The target is a DUF1285 domain-containing protein from Shewanella, and the sequence shown may be only one domain of it. The binder is a nanobody, a single antibody domain that reaches its target mainly through three loops, CDR1, CDR2 and CDR3. Every structure here is a computed model, and whether a mutation helps, harms or leaves binding alone is likewise a computed judgment, not a laboratory result.

Target sequence: MLNKEQEKHDAPESALHNLIQGTPLCSEVPLFKIDNQGHWRYLNSPLPAKFSKLFSTILHRVDDEYFLITPVEKLKVEVADSVFTVVDYDKRQNGNFEVTTSIGTKFSIADLSCFELSDDRIKVFTERELPAILGRACYYRFIDEFVHID
Starting nanobody: QVQLVESGGGVVQPGRSLRLSCAASGSISSFIMMGWYRQAPGKQRELVASIMNGMPPGNYADSVKGRFTISRDNSKNTMYLQMNSLKPEDTAVYYCYALTFDTSSDLLAVIEAYWGQGTQVTVSS

Predicted complex (target, then binder):
């Protein structure tokens, strides 16, 4: 299993599938945690923002659990509330939204219908089905702008 | 192309110490994470210790906490595993590894992994 003469991986569909199925779990205890404000910690120490951004690009949801998938191992990530916390958004002229997360990542949301409203929460999902929740300031701003009675 | 070479393995009596080295052909300061796995015959590979670049002390398997210490010396491009109070159950082939992001891709971020060839540690009375 070790030293399979693969020094780098492309991400074609079959290669990712094989990595997910054949990759051992590093530890049953999560080494990484994402807190209720979307900030990453490694072994209870704050993870620098550049690493948080990079790791968020290889984060995968598998059966409601979260893993960093690498050629060596799966690294379990504990998510306290949501993977991303939205701290700002901008509605574009074409109707799309650009959301900004607490770790500085940005992603596009197609339109207003993508935002799920329930019980004082507003949630949206990235392309890889990772949840993002609006932070309190964004929540109240969104309600004021888009959720009108009458 | 980065190569990792382990050294320092051997046969020792229980209670003794060994220090493993993992020398890299390139700078280790660019690796996001480095560490050690071990594999005993007929068993699955298991994490021993890992250390993330620029972060506080390493992560250790419960079976080795307090006995093993991982460290790195960037000036020598070498990572170490100090193994104290060795036990027969520590007998295994020890592999060092390193992870980095592939910055040459315009697609999704890709993590690259490098492995050493392994060094045998045998603890027997």
């Amino acid at each position: 299993m070790l030293n399979k003469e693969q020094e780098k991986h492309d991400a074609p569909e079959s290669a990712l599938h094989n990595l997910i199925q054949g990759t051992p779990l590093c530890s049953e205890v999560p080494l990484f945690k994402i807190d209720n404000q979307g900030h990453w910690r490694y072994l209870n120490s704050p993870l620098p923002a550049k690493f948080s951004k990079l790791f968020s690009t290889i984060l995968h949801r598998v059966d409601d659990e979260y893993f960093l998938i690498t050629p060596v191992e799966k690294l379990k990530v504990e998510v306290a509330d949501s993977v991303f916390t939205v701290v700002d958004y901008d509605k574009r002229q074409n109707g799309n939204f650009e959301v900004t997360t607490s770790i500085g990542t940005k992603f596009s949301i197609a339109d207003l219908s993508c935002f799920e409203l329930s019980d004082d929460r507003i949630k949206v999902f990235t392309e890889r089905e990772l949840p993002a929740i609006l932070g309190r300031a964004c929540y109240y701003r969104f309600i004021d702008e888009f959720v009108h009675i009458d | 192309q980065v190569q990792l070479v382990e050294s320092g393995g051997g046969v020792v009596q229980p209670g003794r110490s060994l220090r493993l080295s993992c020398a890299a052909s390139g700078s280790i300061s660019s690796f996001i994470m480095m560490g050690w796995y071990r594999q005993a015959p007929g068993k699955q590979r298991e994490l021993v210790a890992s250390i993330m670049n620029g972060m506080p002390p390493g992560n250790y398997a419960d079976s080795v906490k307090g006995r093993f210490t991982i460290s790195r010396d960037n000036s020598k491009n070498t990572m170490y595993l100090q193994m104290n109070s060795l036990k027969p159950e520590d007998t295994a082939v020890y592999y060092c590894y390193a992870l980095t992001f592939d910055t040459s891709s315009d697609l999704l971020a890709v993590i690259e992994a490098y492995w050493g060839q392994g060094t045998q540690v045998t603890v027997s009375s």

Residues are numbered sequentially along each chain, not by an antibody scheme. The site on the target is largely apolar. Helical residues F51, L54, F55, T57 and I58 lie beside strand residues F32, Y42, I69 and L75, and loops add P24, L25, C26, L31, L43, P46, L47, P48, T70, P71, V72 and E73. E73 is the acidic member of this group.

In the starting model, CDR1 places I32 against target F55. CDR2 places M52 and M55 over F32, Y42, L47 and their neighbors. CDR3 spreads Y97, L99, F101, I111 and A113 across the helix and the T70–E73 loop, while framework residues Y37, L47 and W115 add contacts at the edge. This nanobody is the first reference.

The first candidate carries M33->F + N59->A + F101->E. In the reference, M33 in CDR1 sits only loosely near target F32, Y42 and E73. N59 in CDR2 touches L31, and F101 in CDR3 rests on L54, F55 and I58.

The combination is predicted to destabilize the complex, so the reference stands. F33 now meets F32 and L75, and A59 keeps L31, but E101 retains only L54. Placing a negative charge among apolar side chains is a plausible cost, though three mutations arrive together and none can be blamed alone.

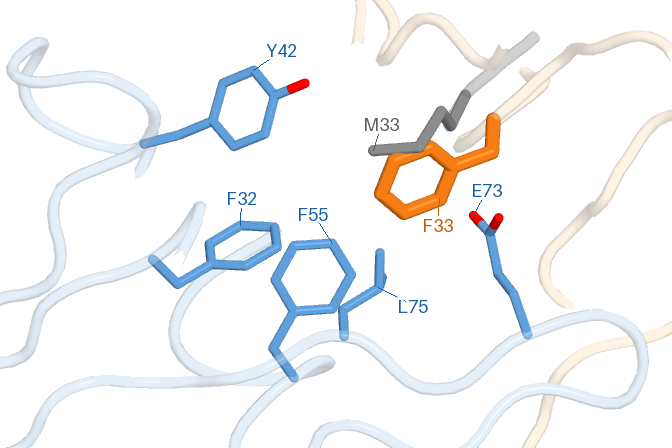
Close-up of M33->F with target residues F32, Y42, F55, E73 and L75 (old side chain gray, new one orange, target blue). Throughout, dashed lines are the polar contacts of just the one model drawn; a bond that most other predictions lack is treated as absent in the text.

The next candidate combines M33->R + M55->F + L107->G. M33 is still the loosely placed CDR1 residue. M55 in CDR2 touches Y42, S45 and L47 of the target, while L107 in CDR3 has no steady contact with it.

This candidate is predicted to stabilize the complex, and all three mutations enter the reference. R33 forms a salt bridge with E73 and a hydrogen bond to Y42. Binder F55 keeps the contacts of M55 and adds P48 and F51, while G107 still touches nothing steadily. Opposite charges at R33 and E73 offer a likely reason, but the trial does not separate the three contributions.

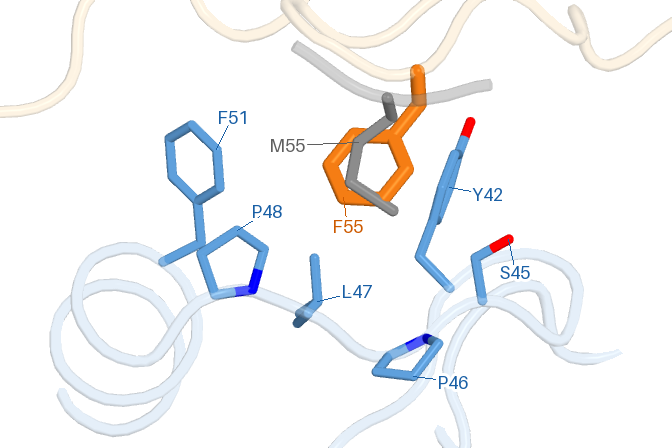
Close-up of M55->F with target residues Y42, S45, P46, L47, P48 and F51.

I111->F follows, alone. I111 lies in CDR3, where it covers I58, T70 and P71 of the target.

The mutation is predicted to destabilize the complex, and I111 stays. F111 holds I58 and P71 but loses T70. The modelled pose also shifts: R33 gives up its hydrogen bond to Y42, and Y97 and L99 move off E73. The larger ring may fit poorly beside the present neighbors, an inference limited to this version of the binder.

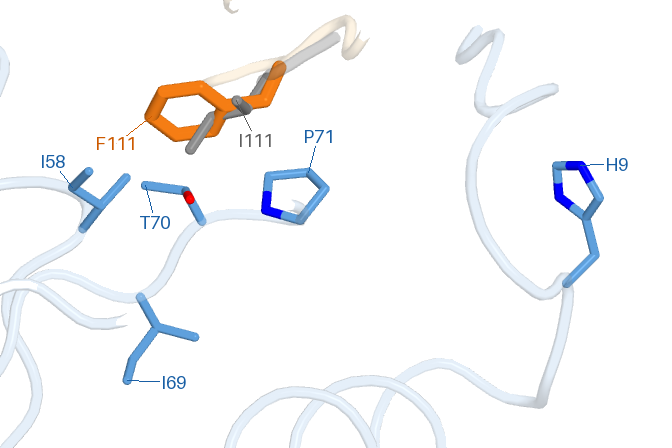
Close-up of I111->F with target residues H9, I58, I69, T70 and P71.

D102->V replaces an acidic CDR3 residue with an apolar one. In the reference, D102 comes no closer than a loose approach to L54.

The prediction is essentially neutral, so D102 is retained. V102 makes no steady contact either. The pose shifts, with A113 reaching P71 while L99 leaves E73 and F101 leaves T70. A residue that hardly meets the target has little contact to lose, which may be why the exchange matters so little.

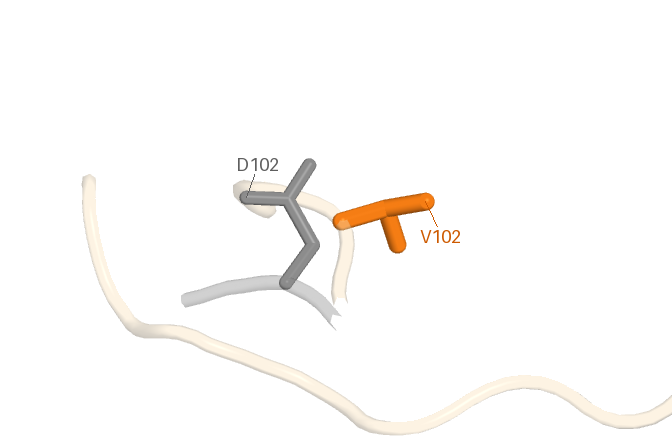
Close-up of D102->V, with no target residue near enough to be drawn.

F101->W enlarges an aromatic side chain in CDR3. F101 currently touches L54, F55, I58 and T70 on the target.

The complex is predicted to be destabilized, and F101 remains in the reference. W101 keeps only L54. Elsewhere, I32 and binder F55 lose F51, and R33 loses its hydrogen bond to Y42. Tryptophan is still aromatic and largely apolar, so those qualities alone do not secure the site; its greater bulk is a reasonable suspect.

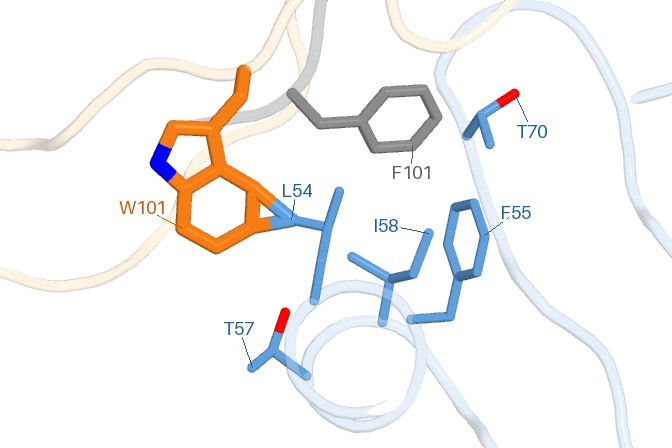
Close-up of F101->W with target residues L54, F55, T57, I58 and T70.

I111->T puts a smaller, more polar residue at the CDR3 position that contacts I58, T70 and P71.

No meaningful change in stability is predicted, and I111 is kept. T111 loses I58 but holds T70 and P71, and it gains a hydrogen bond to H9 and a backbone-to-backbone one with E7. Nearby, L108 meets D10 and A109 meets H9, while Y37 leaves V72. The new polar contacts may offset the lost apolar ones.

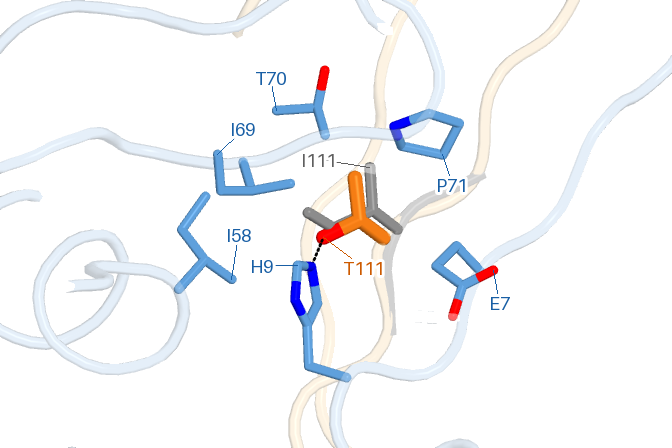
Close-up of I111->T with target residues E7, H9, I58, I69, T70 and P71.

The next candidate has Y97->N + A109->G + Y114->F, all in CDR3. Y97 touches V72 and E73 and hydrogen-bonds to E73. A109 lies loosely near D10, T57 and I58, and Y114 has no steady target contact.

Together they are predicted to destabilize the complex strongly, so none is adopted. N97 is left loosely near V72, G109 loosely near T57 and I58, and F114 without steady contact. The pose shifts and Y37 loses its contacts with V72. Losing the ring and hydrogen bond of Y97 is a likely contributor, but this candidate cannot apportion the damage.

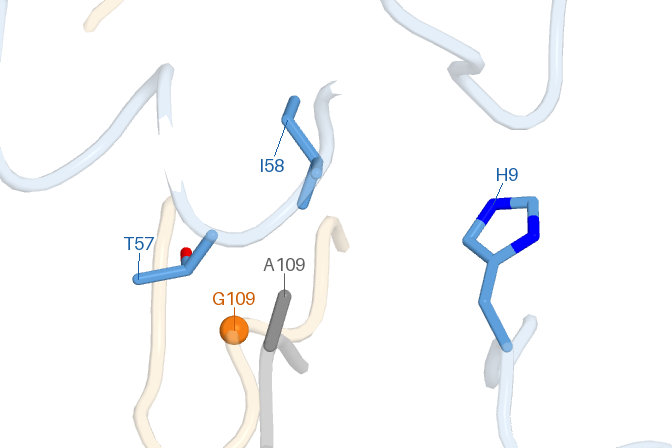
Close-up of A109->G with target residues H9, T57 and I58.

F55->Y adds a hydroxyl group to the CDR2 ring. Binder F55 touches Y42, S45, L47, P48 and F51 of the target.

Predicted stability is about the same, and F55 is retained. Y55 keeps Y42, S45 and L47, loses P48 and F51, and forms a hydrogen bond to the backbone of P46. That polar contact may compensate for the lost apolar ones.

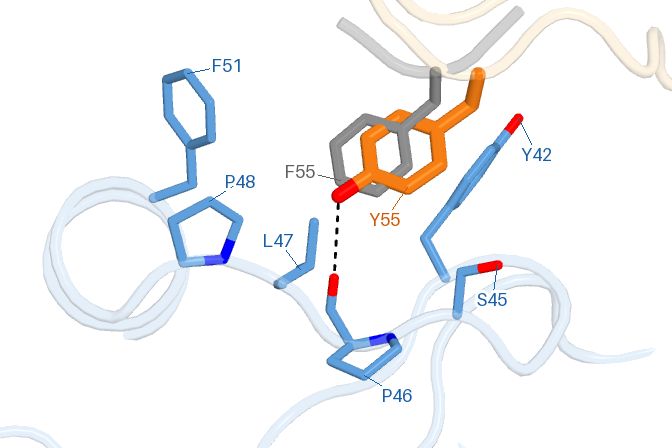
Close-up of F55->Y with target residues Y42, S45, P46, L47, P48 and F51.

Y97->N is now tested by itself. Y97 still contacts V72 and E73, with a hydrogen bond to E73.

On its own the mutation is predicted to destabilize the complex, and Y97 stays. N97 has only a loose approach to V72. Y37 gains a hydrogen bond to E73 and A113 reaches P71, but R33 loses its hydrogen bond to Y42. Asparagine is smaller and has no aromatic ring, which probably explains the lost contact. The earlier triple mutant fared worse still, but its excess harm cannot be divided between A109->G and Y114->F.

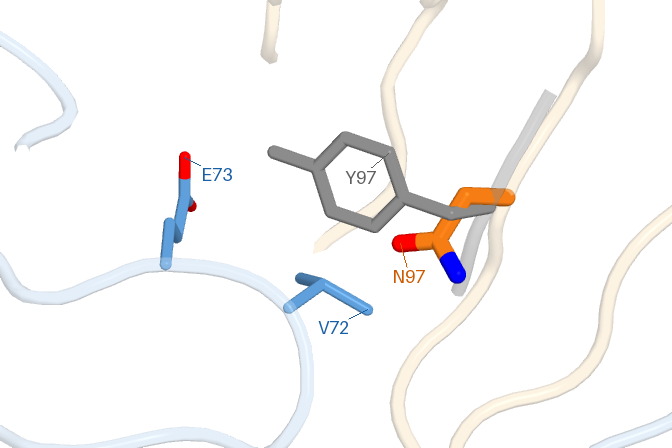
Close-up of Y97->N with target residues V72 and E73.

L99->Y changes a CDR3 leucine that touches T70, V72 and E73 into an aromatic residue with a hydroxyl group.

It is predicted to stabilize the complex, and Y99 joins the reference. Y99 keeps all three contacts and adds a hydrogen bond to E73. The pose shifts: R45 reaches P24 and the backbone of G22, while Y37 leaves V72 and F101 leaves T70. A side chain both aromatic and able to hydrogen-bond plausibly suits this mixed patch better than leucine.

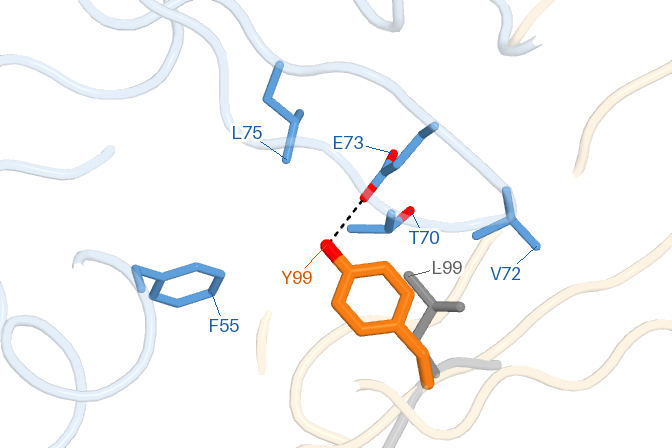
Close-up of L99->Y with target residues F55, T70, V72, E73 and L75.

I111->F is tried again, this time beside Y99. I111 has the same contacts as before: I58, T70 and P71.

Here the mutation is predicted to stabilize the complex, and F111 is carried forward. F111 keeps all three contacts, whereas beside L99 it lost T70. Y37 gains P24 and a hydrogen bond to E73, although I32 loses F51 and binder F55 loses S45. The larger apolar ring seems to be accommodated in this setting, a reminder that a mutation's effect belongs to its surroundings as well as to itself.

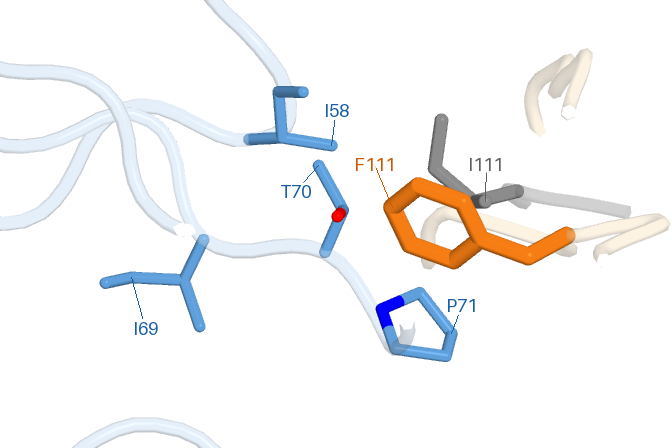
Close-up of I111->F with target residues I58, I69, T70 and P71.

Y99->N tests the new tyrosine, which touches T70, V72 and E73 and hydrogen-bonds to E73.

A large loss of stability is predicted, so Y99 remains. N99 hydrogen-bonds to both T70 and E73, yet it no longer covers V72, and Y37 loses P24 and its own hydrogen bond to E73 as the pose shifts. Hydrogen bonds alone evidently do not replace the tyrosine in this model; the missing aromatic surface is the probable reason.

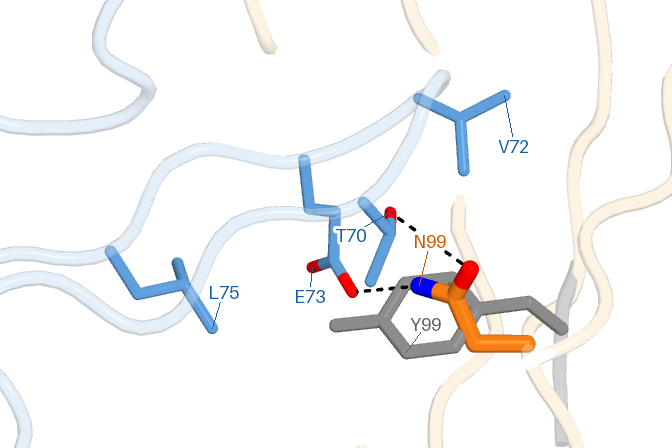
Close-up of Y99->N with target residues T70, V72, E73 and L75.

M52->F exchanges a flexible apolar side chain in CDR2 for a rigid one. M52 touches F32, Y42 and F55 of the target.

The predicted effect is negligible, and M52 is kept. F52 meets the same three residues. The pose shifts, bringing binder F55 to target F32 and F55, while R33 trades its hydrogen bond to Y42 for closer contact with E73. Both side chains are large and apolar, which may be all this spot requires.

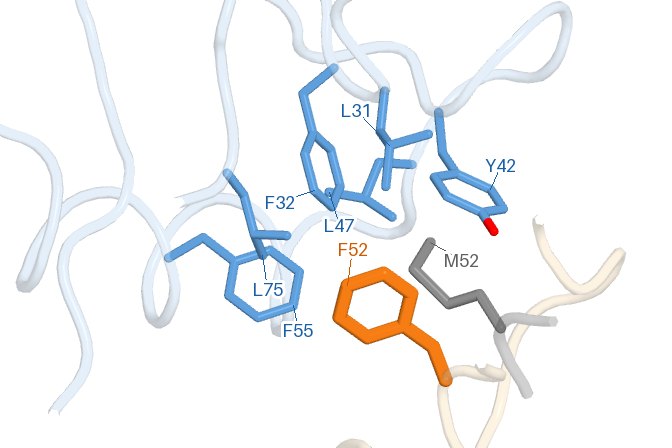
Close-up of M52->F with target residues L31, F32, Y42, L47, F55 and L75.

F55->L removes the aromatic ring at the other central CDR2 position. Binder F55 now touches Y42, L47 and P48.

Stability is predicted to hold roughly steady, and F55 stays in place. L55 keeps Y42 and P48 and exchanges L47 for F51, although R33 loses its hydrogen bond to Y42. Leucine is also apolar, so it can plausibly serve this surface without a ring.

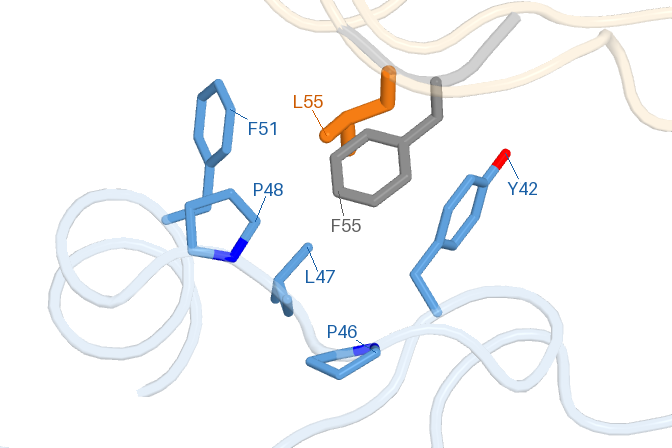
Close-up of F55->L with target residues Y42, P46, L47, P48 and F51.

F111->D places an acid where F111 covers I58, T70 and P71.

The mutation is predicted to destabilize the complex, and F111 is retained. D111 has no steady target contact. The pose shifts, and neighboring V110 picks up T70 and P71 without restoring the predicted stability. A small charged side chain is probably a poor match for this mostly apolar patch.

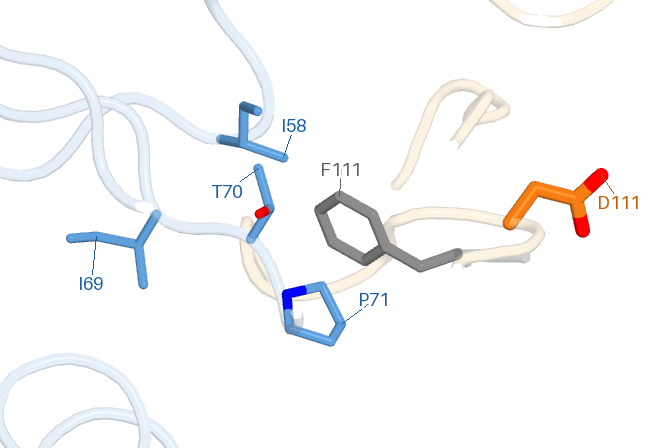
Close-up of F111->D with target residues I58, I69, T70 and P71.

F101->Y adds only a hydroxyl group to the CDR3 ring that touches L54, F55 and I58.

Even so, it is predicted to destabilize the complex severely, and F101 stays. Y101 keeps L54 alone, the same remnant left by tryptophan and glutamate. Lost contact with F55 and I58 is the shared feature and a likely part of the cost, but the contacts do not explain why tyrosine fares so badly.

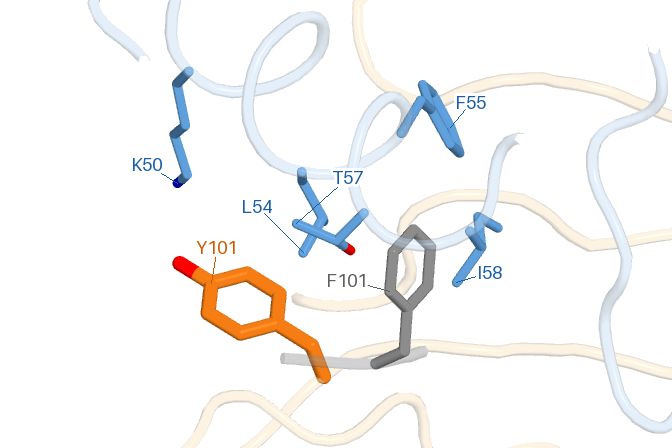
Close-up of F101->Y with target residues K50, L54, F55, T57 and I58.

R33->S tests the CDR1 arginine by itself. R33 hydrogen-bonds to Y42, forms a salt bridge with E73 and touches L75.

The complex is predicted to be strongly destabilized, so R33 remains. S33 keeps a hydrogen bond to E73 but loses Y42 and L75, and Y37 loses P24 and its hydrogen bond to E73. Serine is short and uncharged, so it cannot replace the salt bridge, the likeliest reason for the loss.

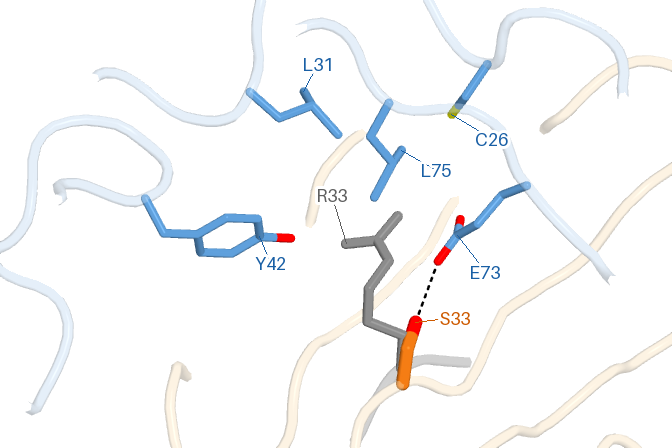
Close-up of R33->S with target residues C26, L31, Y42, E73 and L75.

The best design is therefore the reference carrying M33->R, M55->F, L107->G, L99->Y and I111->F. It is predicted to form a far more stable complex than the starting nanobody, and its modelled interface is a confident one.

Final nanobody: QVQLVESGGGVVQPGRSLRLSCAASGSISSFIRMGWYRQAPGKQRELVASIMNGFPPGNYADSVKGRFTISRDNSKNTMYLQMNSLKPEDTAVYYCYAYTFDTSSDGLAVFEAYWGQGTQVTVSS

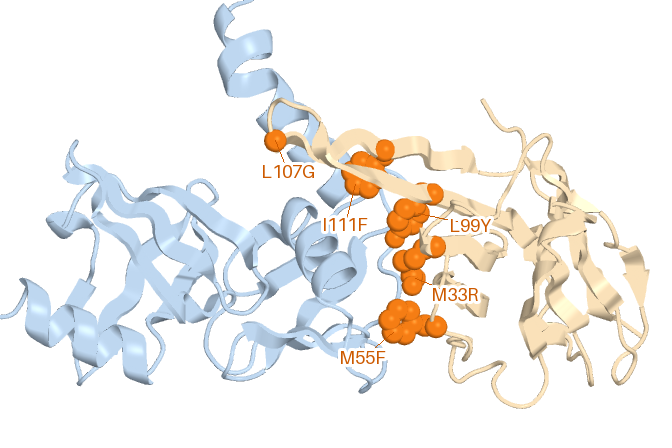
The whole final complex, with the target pale blue, the binder pale orange, and the side chains that differ from the start shown as orange spheres.

What this target wants, as far as the predictions go, is an apolar surface anchored by a few well-placed polar groups around E73. At binder position 33 they favor arginine, whose charge answers E73; serine is a poor substitute. Positions 97 and 99 favor tyrosine, which combines an aromatic ring with a hydrogen bond to E73, and asparagine is costly at both.

Position 101 favors phenylalanine against L54, F55 and I58. Tryptophan and tyrosine each do harm there, and glutamate appears only in a harmful combination. Position 111 depends on context: phenylalanine is unfavorable beside L99 but favorable beside Y99, threonine is tolerated beside L99, and aspartate is unfavorable beside Y99.

CDR2 is more forgiving. Position 52 accepts methionine or phenylalanine, and position 55 accepts phenylalanine, tyrosine or leucine with little predicted change. Position 102 is similarly tolerant. The separate effects of M55->F and L107->G remain unknown, as does that of N59->A.

The predictions thus advise against giving up the positive charge at 33, trimming the tyrosines near E73, or placing an acid at 111. They also favor judging a substitution by the contacts it keeps as well as those it gains, and retesting it when its neighbors change.